The target is a protein-tyrosine-phosphatase from Aphidomorpha, and the binder is a minibinder of 66 residues.

Target sequence: MASTAILLGRYSSRSADLPHDRRNNRVPVNGGSTIVLDRSDLFSVSPICPGLALCGALSIYTDKETVAALRPTCLINCAGELPDTPLPDTVHRYHKVPVADTPVTDLGPHMDTVTDLIHQEYISGGTTIIHCAAGVSRSAAFCIAYLIKYRGMTMNNAYRHIAKCRPCINPNTGFISQLIEFEEKYREE

Starting binder, the first parent sequence: MSKEEEIEKFIEEQKEFLRFLVNVERSPVPLTEKEEKVLDKFFEMTKELVEKRGVDYDKMLKEVLQ

Predicted starting complex, target first:
């Protein structure tokens, strides 16, 4: 069985046994990829407002300075493809809201629940980190919903605020449509 | 949804996440050792999740790398 590190051409010490490759062999991955990844998109946690921060899954373990400063008490994983998130030491409430990042994914059943969880943690004196895989679509959509429902923002102002905090956000078009409907529900009432 | 359809959806979801991890690994900006270890952790977590469902992780990863 070839390990992930062998298939990627990296050190084998990070993966299972490597019977088909040279042990301790280091091969830099230098392919013809045209994808340019911004480090702030991958490895940082973005505070959004008091009680709430947004990130991708990798950032929880790499941006230790921000996590330590936030002292999160709650973690919400909204990525259906991920396993349960190993928790930072301060986190004692964990919620998984497994949704896919597609325009046809229905967030409607989850918007009130997720935003209520964030708010209840905040008024109890805690801080929530919400994440998906990359922190650009699913978790960003829930952050927009929270600002609409509990911070009284319009959809546009919520989006602009979060984009200022985390420039990489790009909720898919289906989520944008659902957030507009969510805004109508709470601004007319 | 049939069990076959559930497994196919699961496989496509895991391939999507693997594509994300591979794109991060192939970043033009070199990763730090800590960042690589976190990536390795997520690759291993995905492997465990996939294999618990009886899916061949190595085949899945090879398809993503193509």
């Amino acid at each position: 069985m070839a390990s992930t590190a062998i298939l990627l051409g990296r050190y084998s010490s990070r993966s299972a046994d490597l019977p088909h490759d040279r042990r301790n062999n280091r091969v830099p991955v230098n392919g013809g990829s045209t994808i340019v990844l911004d480090r702030s998109d991958l490895f940082s946690v973005s505070p959004i407002c008091p009680g709430l921060a947004l990130c991708g899954a990798l950032s929880i373990y790499t941006d230790k300075e921000t996590v330590a400063a936030l002292r999160p008490t709650c973690l919400i994983n909204c990525a259906g493809e991920l396993p349960d998130t190993p928790l930072p030491d301060t986190v004692h409430r964990y919620h998984k809201v497994p949704v896919a990042d597609t325009p046809v994914t229905d967030l409607g059943p989850h918007m009130d629940t997720v935003t209520d969880l964030i708010h209840q943690e905040y008024i109890s004196g805690g801080t929530t980190i919400i994440h998906c895989a990359a922190g650009v679509s699913r978790s960003a959509a829930f952050c927009i919903a929270y600002l609409i429902k509990y911070r009284g923002m319009t959809m546009n102002n919520a989006y602009r605020h979060i984009a200022k905090c985390r420039p990489c956000i790009n909720p898919n078009t289906g989520f944008i449509s659902q957030l507009i409907e969510f805004e109508e529900k709470y601004r007319e009432e | 949804m049939s069990k076959e359809e559930e497994i196919e959806k699961f496989i496509e979801e895991q391939k999507e996440f693997l594509r994300f991890l591979v794109n991060v690994e192939r970043s033009p900006v070199p990763l730090t050792e800590k960042e690589e270890k976190v990536l390795d952790k997520f690759f291993e977590m995905t492997k465990e999740l996939v294999e618990k469902r009886g899916v061949d992780y190595d085949k899945m990863l090879k398809e993503v790398l193509q």

The structures, and the effects on binding described here, are a prediction model's reasonable guesses; none has been measured.

Mutating F to I at position 20 and E to D at position 44 gives a candidate that ranks worse than the parent sequence, which is kept. In the parent, the binder's F20, on helix 1, packs against L42, L58, A133 and A134 of the target, while E44, on helix 2, has no steady contact. The model cannot place either new side chain with confidence. Isoleucine is shorter than phenylalanine and may fill this greasy site less well, though the two mutations are not separated.

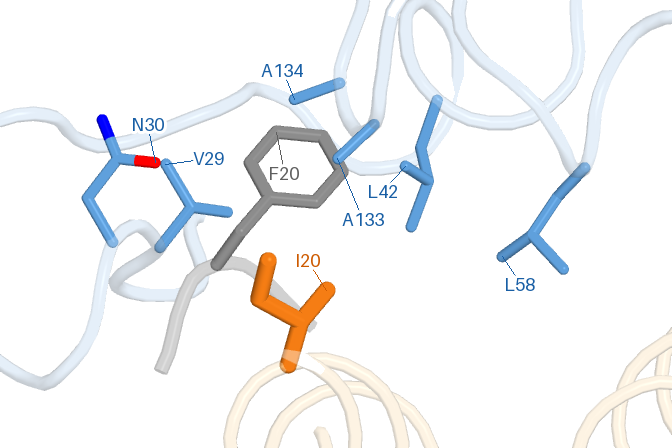
F20I in the binder, with the old side chain in gray, the new one in orange and target residues V29, N30, L42, L58, A133 and A134 in blue. Dashes in these pictures mark polar contacts in a single prediction; some don't hold up in repeat predictions, and the text doesn't count them.

The next candidate carries V to N at position 22 and F to G at position 43, and its predicted binding is greatly reduced, so the parent sequence stays. Both binder residues are greasy: V22, on helix 1, rests on target L8, and F43, on helix 2, covers target T4 and L8. The candidate's interface is not predicted reliably. A likely reason is lost greasy surface around L8, since asparagine is polar and glycine has no side chain, but the shares of the two mutations are unknown.

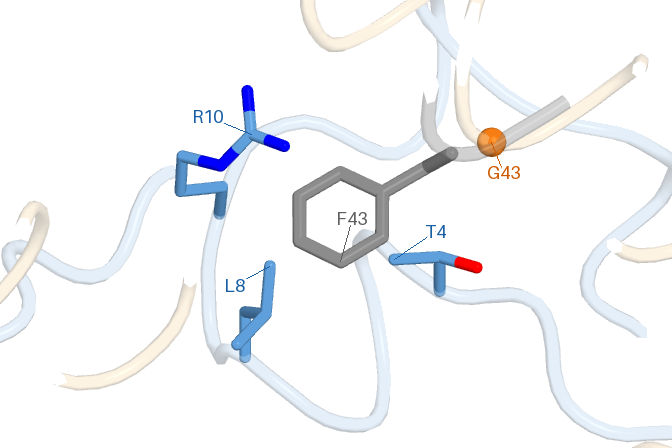
F43G, with the variant laid onto the parent's pose and target residues T4, L8 and R10 shown.

With L to H at position 21 and L to H at position 31, the candidate is far inferior by the score, and the parent sequence is retained. The binder's L21, on helix 1, only grazes target L58, whereas L31, in the loop between helices 1 and 2, packs against target F43. Neither histidine is placed confidently. Histidine is more polar than leucine, which probably suits these greasy neighbors poorly; the pair was tested only together.

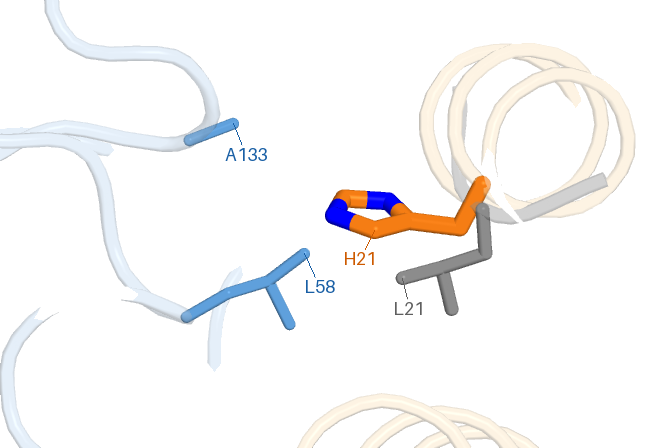
L21H, with the variant laid onto the parent's pose and target residues L58 and A133 shown.

A single mutation, S to I at position 27, is predicted to destabilize the complex strongly, and the parent sequence carries on unchanged. S27 lies near the end of the binder's helix 1 and has no steady contact with the target, so no known contact is being given up. The isoleucine has no trustworthy placement either. The contacts do not explain this result.

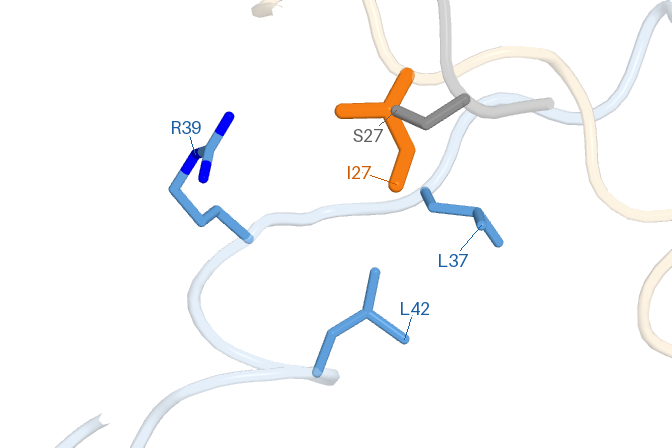
S27I, with the variant laid onto the parent's pose and target residues L37, R39 and L42 shown.

Two mutations on helix 2, V to A at position 38 and K to L at position 41, produce a candidate that ranks far better and becomes the new parent sequence. The binder's V38 packs against L58, Y61 and T62 of the target; A38 merely brushes the same three. K41 hardly meets target P86, but L41 packs against both Y61 and P86. The gain plausibly comes from a greasy side chain meeting greasy and aromatic surface at position 41, although the contribution of A38 cannot be told apart.

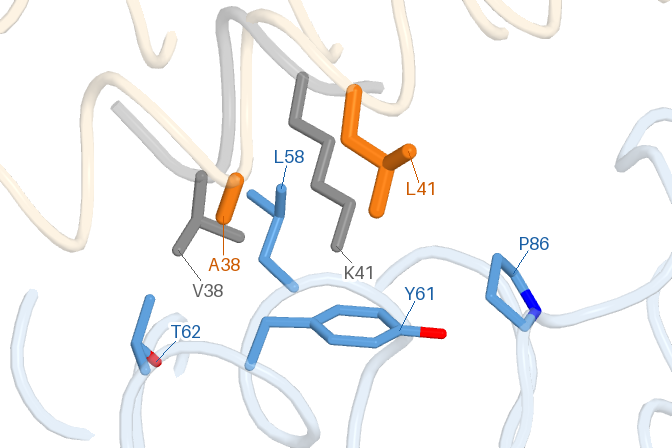
V38A and K41L, with target residues L58, Y61, T62 and P86 shown.

Now P to M at position 30 is combined with E to R at position 35, and the candidate is far inferior by the score; the parent sequence is kept. In the binder's loop, the backbone of P30 makes a hydrogen bond to target R39. On helix 2, E35 forms a salt bridge with that same arginine and packs against target F43 and T62. The model loses confidence in both positions. Arginine at position 35 would set positive charge near positive R39, a probable source of trouble, but the effect of P30M is not isolated.

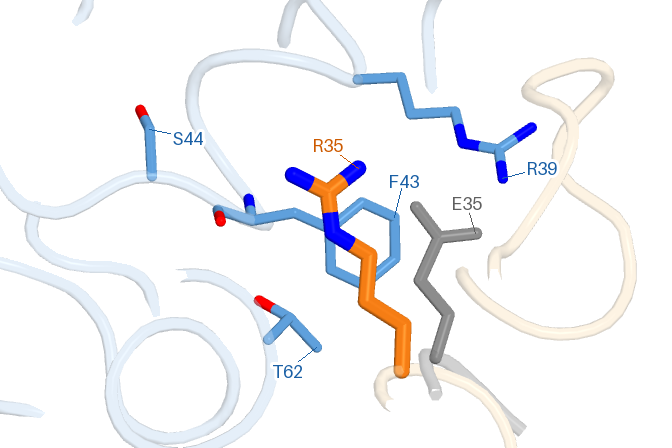
E35R, with the variant laid onto the parent's pose and target residues R39, F43, S44 and T62 shown.

On helix 1, E to D at position 25 and R to T at position 26 make a candidate that ranks worse, leaving the parent sequence in place. The binder's E25 packs against target L8 and forms salt bridges with target R10 and R14. D25 keeps only the bridge to R10 and touches Y11 instead. T26 lightly meets target L18 and R22, where R26 had no steady contact. Aspartate is shorter than glutamate, which may cost it the second arginine. The whole pose also shifts, and the binder's F43 loses its contacts with T4 and L8, so the cause remains uncertain.

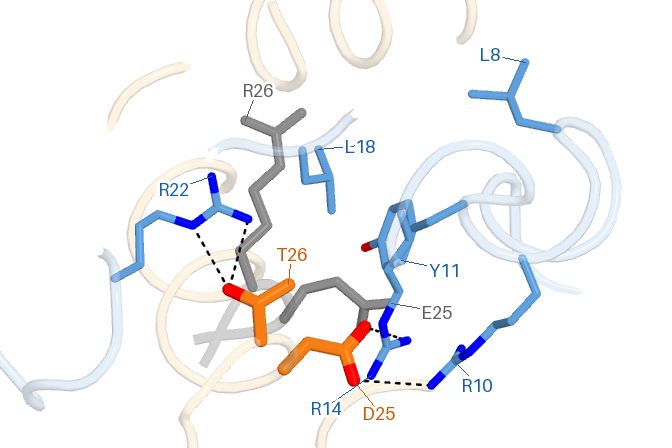
E25D and R26T, with target residues L8, R10, Y11, R14, L18 and R22 shown.

Replacing P with L at position 28, in the loop after helix 1, gives a candidate whose predicted binding is improved, and it becomes the parent sequence. The binder's P28 hardly meets target N24 and R26, while L28 packs against N25, V27, R39 and F43. A few nearby contacts disappear, among them V24 of the binder with target F43. Leucine's larger, flexible greasy side chain probably makes better use of V27 and F43, and here the mutation stands alone.

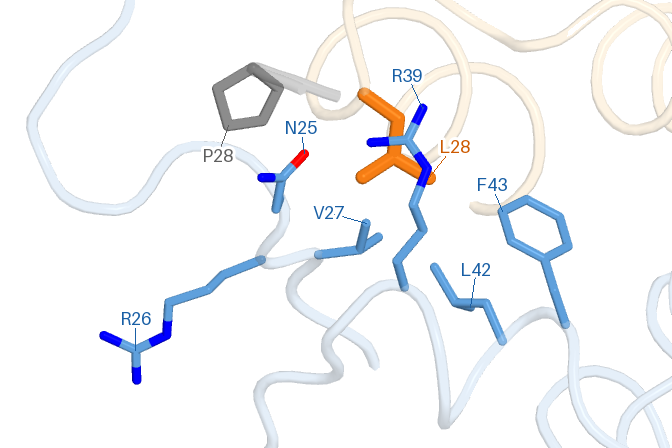
P28L, with the old binder laid onto the new pose and target residues N25, R26, V27, R39, L42 and F43 shown.

The mutation E to Q at position 35 yields a candidate that ranks far worse, so the parent sequence remains. The binder's E35 has a salt bridge with target R39 and packs against R39 and F43; Q35 keeps only the contact with F43. Glutamine is close to glutamate in size but carries no charge, so the lost charge pairing is the likeliest reason. The pose moves as well, and L28 of the binder loses its contact with target N25.

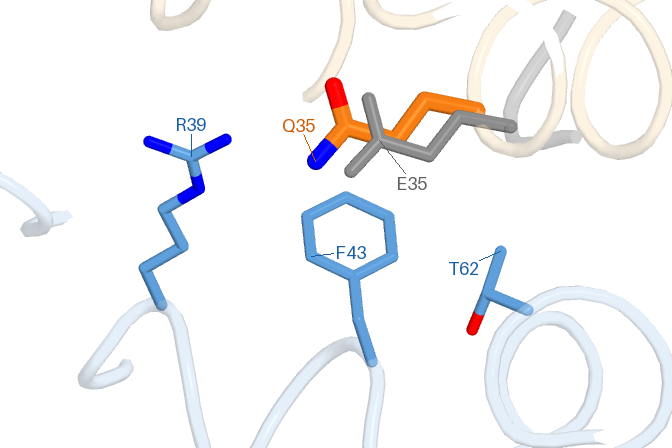
E35Q, with target residues R39, F43 and T62 shown.

Next come Q to A at position 14, on helix 1, and L to I at position 65, on helix 3. This candidate is inferior by the score, and the parent sequence stays. The side chain of the binder's Q14 hydrogen-bonds to the backbone of target E81, which A14 cannot do. I65 still packs against target L7, just as L65 does. The missing hydrogen bond is the more visible loss, but the mutations were made together, so neither can be blamed alone.

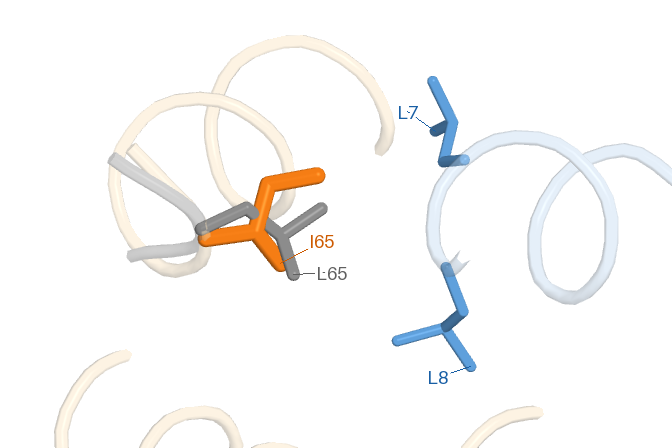
L65I, with target residues L7 and L8 shown.

Changing D to N at position 40, on helix 2, leaves predicted binding about the same, and the parent sequence is not replaced. The binder's D40 forms a salt bridge with target R10, whereas N40 has no steady contact. Several small contacts elsewhere are lost and one is gained. Since the binder's E25 also pairs with R10, the charge at position 40 may be partly redundant.

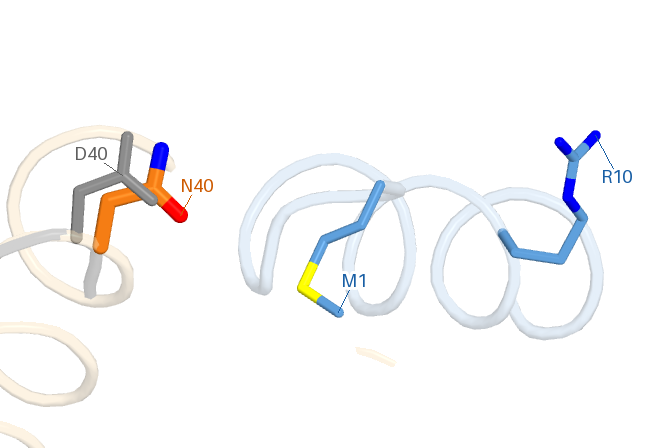
D40N, with target residues M1 and R10 shown.

A candidate with N to A at position 23 and L to A at position 28 has reduced predicted binding, and the parent sequence is kept. The binder's N23, on helix 1, touches target V27 and P28 lightly, and A23 packs against V27. At position 28, by contrast, leucine's contacts with N25, V27, R39 and F43 all vanish. Alanine is probably too small to replace them, though neighboring contacts also rearrange and N23A may contribute.

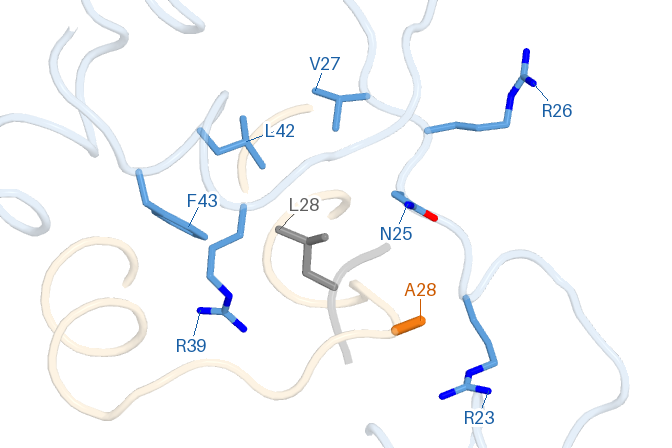
L28A, with target residues R23, N25, R26, V27, R39, L42 and F43 shown.

Combining V to I at position 24 with S to N at position 27, both on helix 1, gives a candidate that is superior by the score and takes over as the parent sequence. The binder's V24 packs against target L42 and L58; I24 keeps L42 and exchanges L58 for V27. N27 packs against V27, as S27 did. Isoleucine's slightly larger greasy side chain may help beside V27 and L42, but the data do not divide the gain between the two mutations.

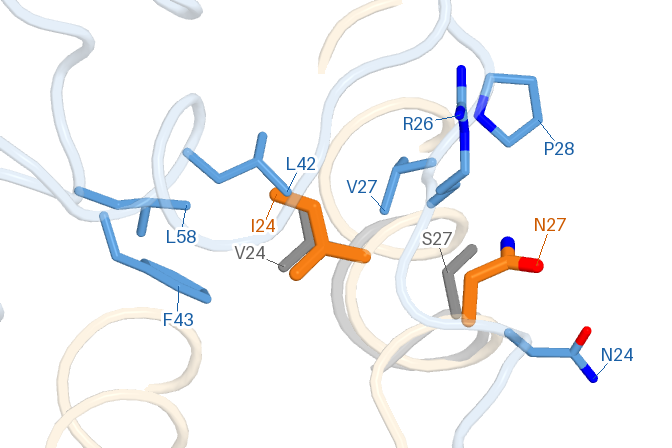
S27N and V24I, with target residues N24, R26, V27, P28, L42, F43 and L58 shown.

F to M at position 20 and F to Y at position 42 together form a candidate that is predicted to stabilize the complex, and it becomes the parent sequence. On helix 1, the binder's F20 packs against V29, L42, A133 and A134 of the target, and M20 keeps V29 and A133. On helix 2, Y42 holds all of F42's contacts, with A57, L58 and Y61, and adds P83. That extra contact suggests tyrosine helps, its ring being retained, but the effect of M20 is not isolated. The binder's E36 loses its salt bridge with target R10 along the way.

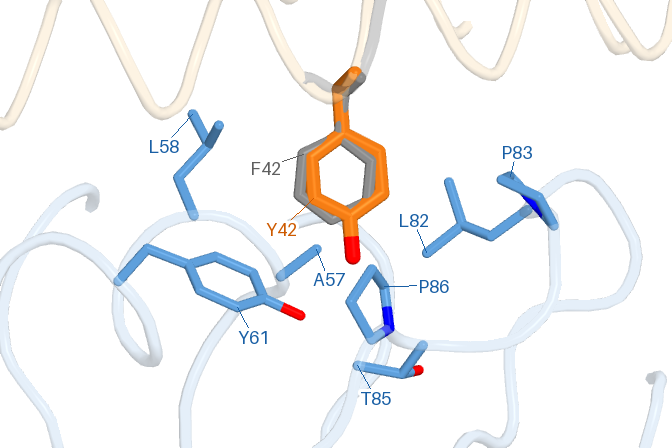
F42Y, with target residues A57, L58, Y61, L82, P83, T85 and P86 shown.

With L to D at position 28 and T to Q at position 32, both in the binder's loop, the candidate ranks far worse, and the parent sequence holds. L28 packs against target N25, V27, R39 and F43, while T32 just grazes R39. Neither replacement is positioned reliably. A charged aspartate is probably a poor match for greasy V27 and F43, even with R39 nearby, though T32Q may share the blame.

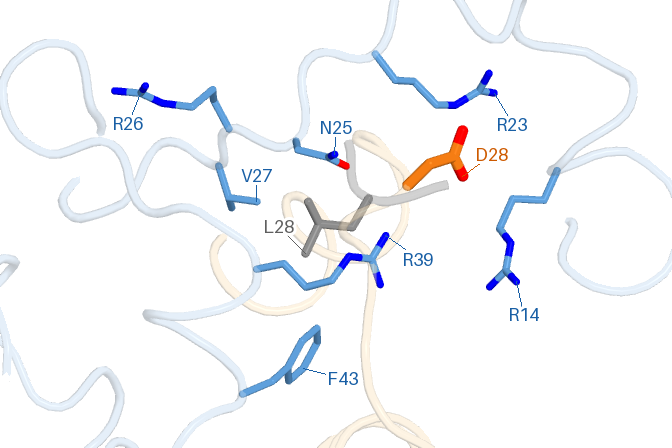
L28D, with the variant laid onto the parent's pose and target residues R14, R23, N25, R26, V27, R39 and F43 shown.

The mutation A to R at position 38, on helix 2, is predicted to destabilize the complex strongly, so the parent sequence is unchanged. The binder's A38 sits lightly against target L58, Y61 and T62. The model offers no dependable position for R38. Arginine is much larger than alanine and charged, and there is probably little room for it here.

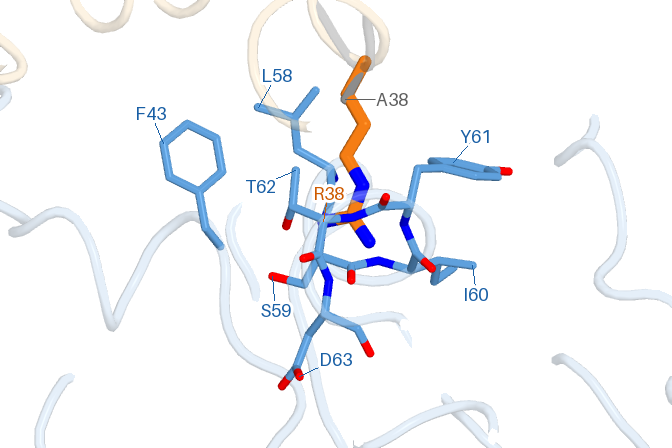
A38R, with the variant laid onto the parent's pose and target residues F43, L58, S59, I60, Y61, T62 and D63 shown.

Putting F in place of L at position 39, on helix 2, gives a candidate that is far inferior by the score, and the parent sequence is retained. The binder's L39 packs against target L58; F39 keeps that contact and adds F43, but the neighboring Y42 lets go of L58. The larger ring may disturb its surroundings, yet the contacts account for the size of the drop only in part.

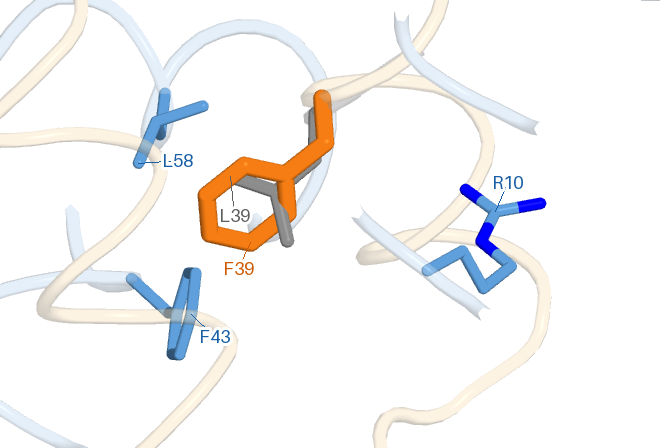
L39F, with target residues R10, F43 and L58 shown.

The best design is therefore the one carrying M20, I24, N27, L28, A38, L41 and Y42, and it ranks far better than the starting binder.

Best binder sequence: MSKEEEIEKFIEEQKEFLRMLVNIERNLVPLTEKEEKALDLYFEMTKELVEKRGVDYDKMLKEVLQ

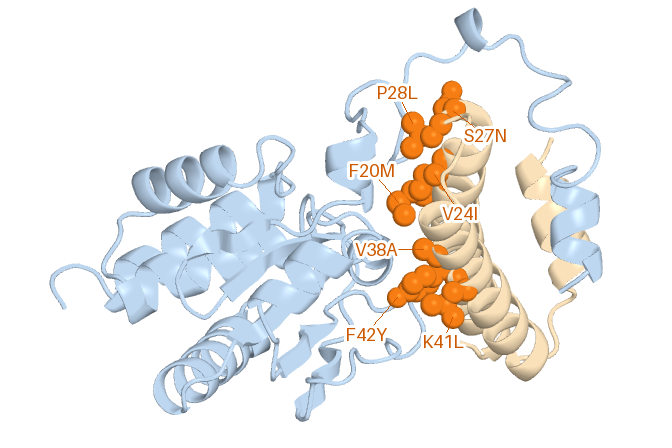
The whole final complex, with the target in pale blue, the binder in pale orange and the side chains that differ from the start as orange spheres.

Taken together, the predictions favor a binder that covers this target's greasy patches and answers its arginines with negative charge. The clearest lessons come from mutations tested alone. Position 28 wants leucine rather than proline, to pack against V27 and F43; alanine and aspartate also fare worse there, each in company with another mutation. Position 35 wants glutamate, paired with R39, since even neutral glutamine ranks far worse. Position 38 should not carry a large charged residue, position 39 favors leucine over phenylalanine, and position 27 does not tolerate isoleucine.

Other preferences are more tentative, because mutations came in pairs. Leucine at 41 and tyrosine at 42 appear to suit the surface formed by Y61, P83 and P86. Methionine is accepted at 20 and isoleucine at 24, both greasy, while glutamate at 25, glutamine at 14 and phenylalanine at 43 look worth keeping. Not every salt bridge matters equally: losing the one from position 40 to R10 changes little. What to avoid, on these predictions, is polar or undersized side chains over the greasy patches, and positive charge facing R39.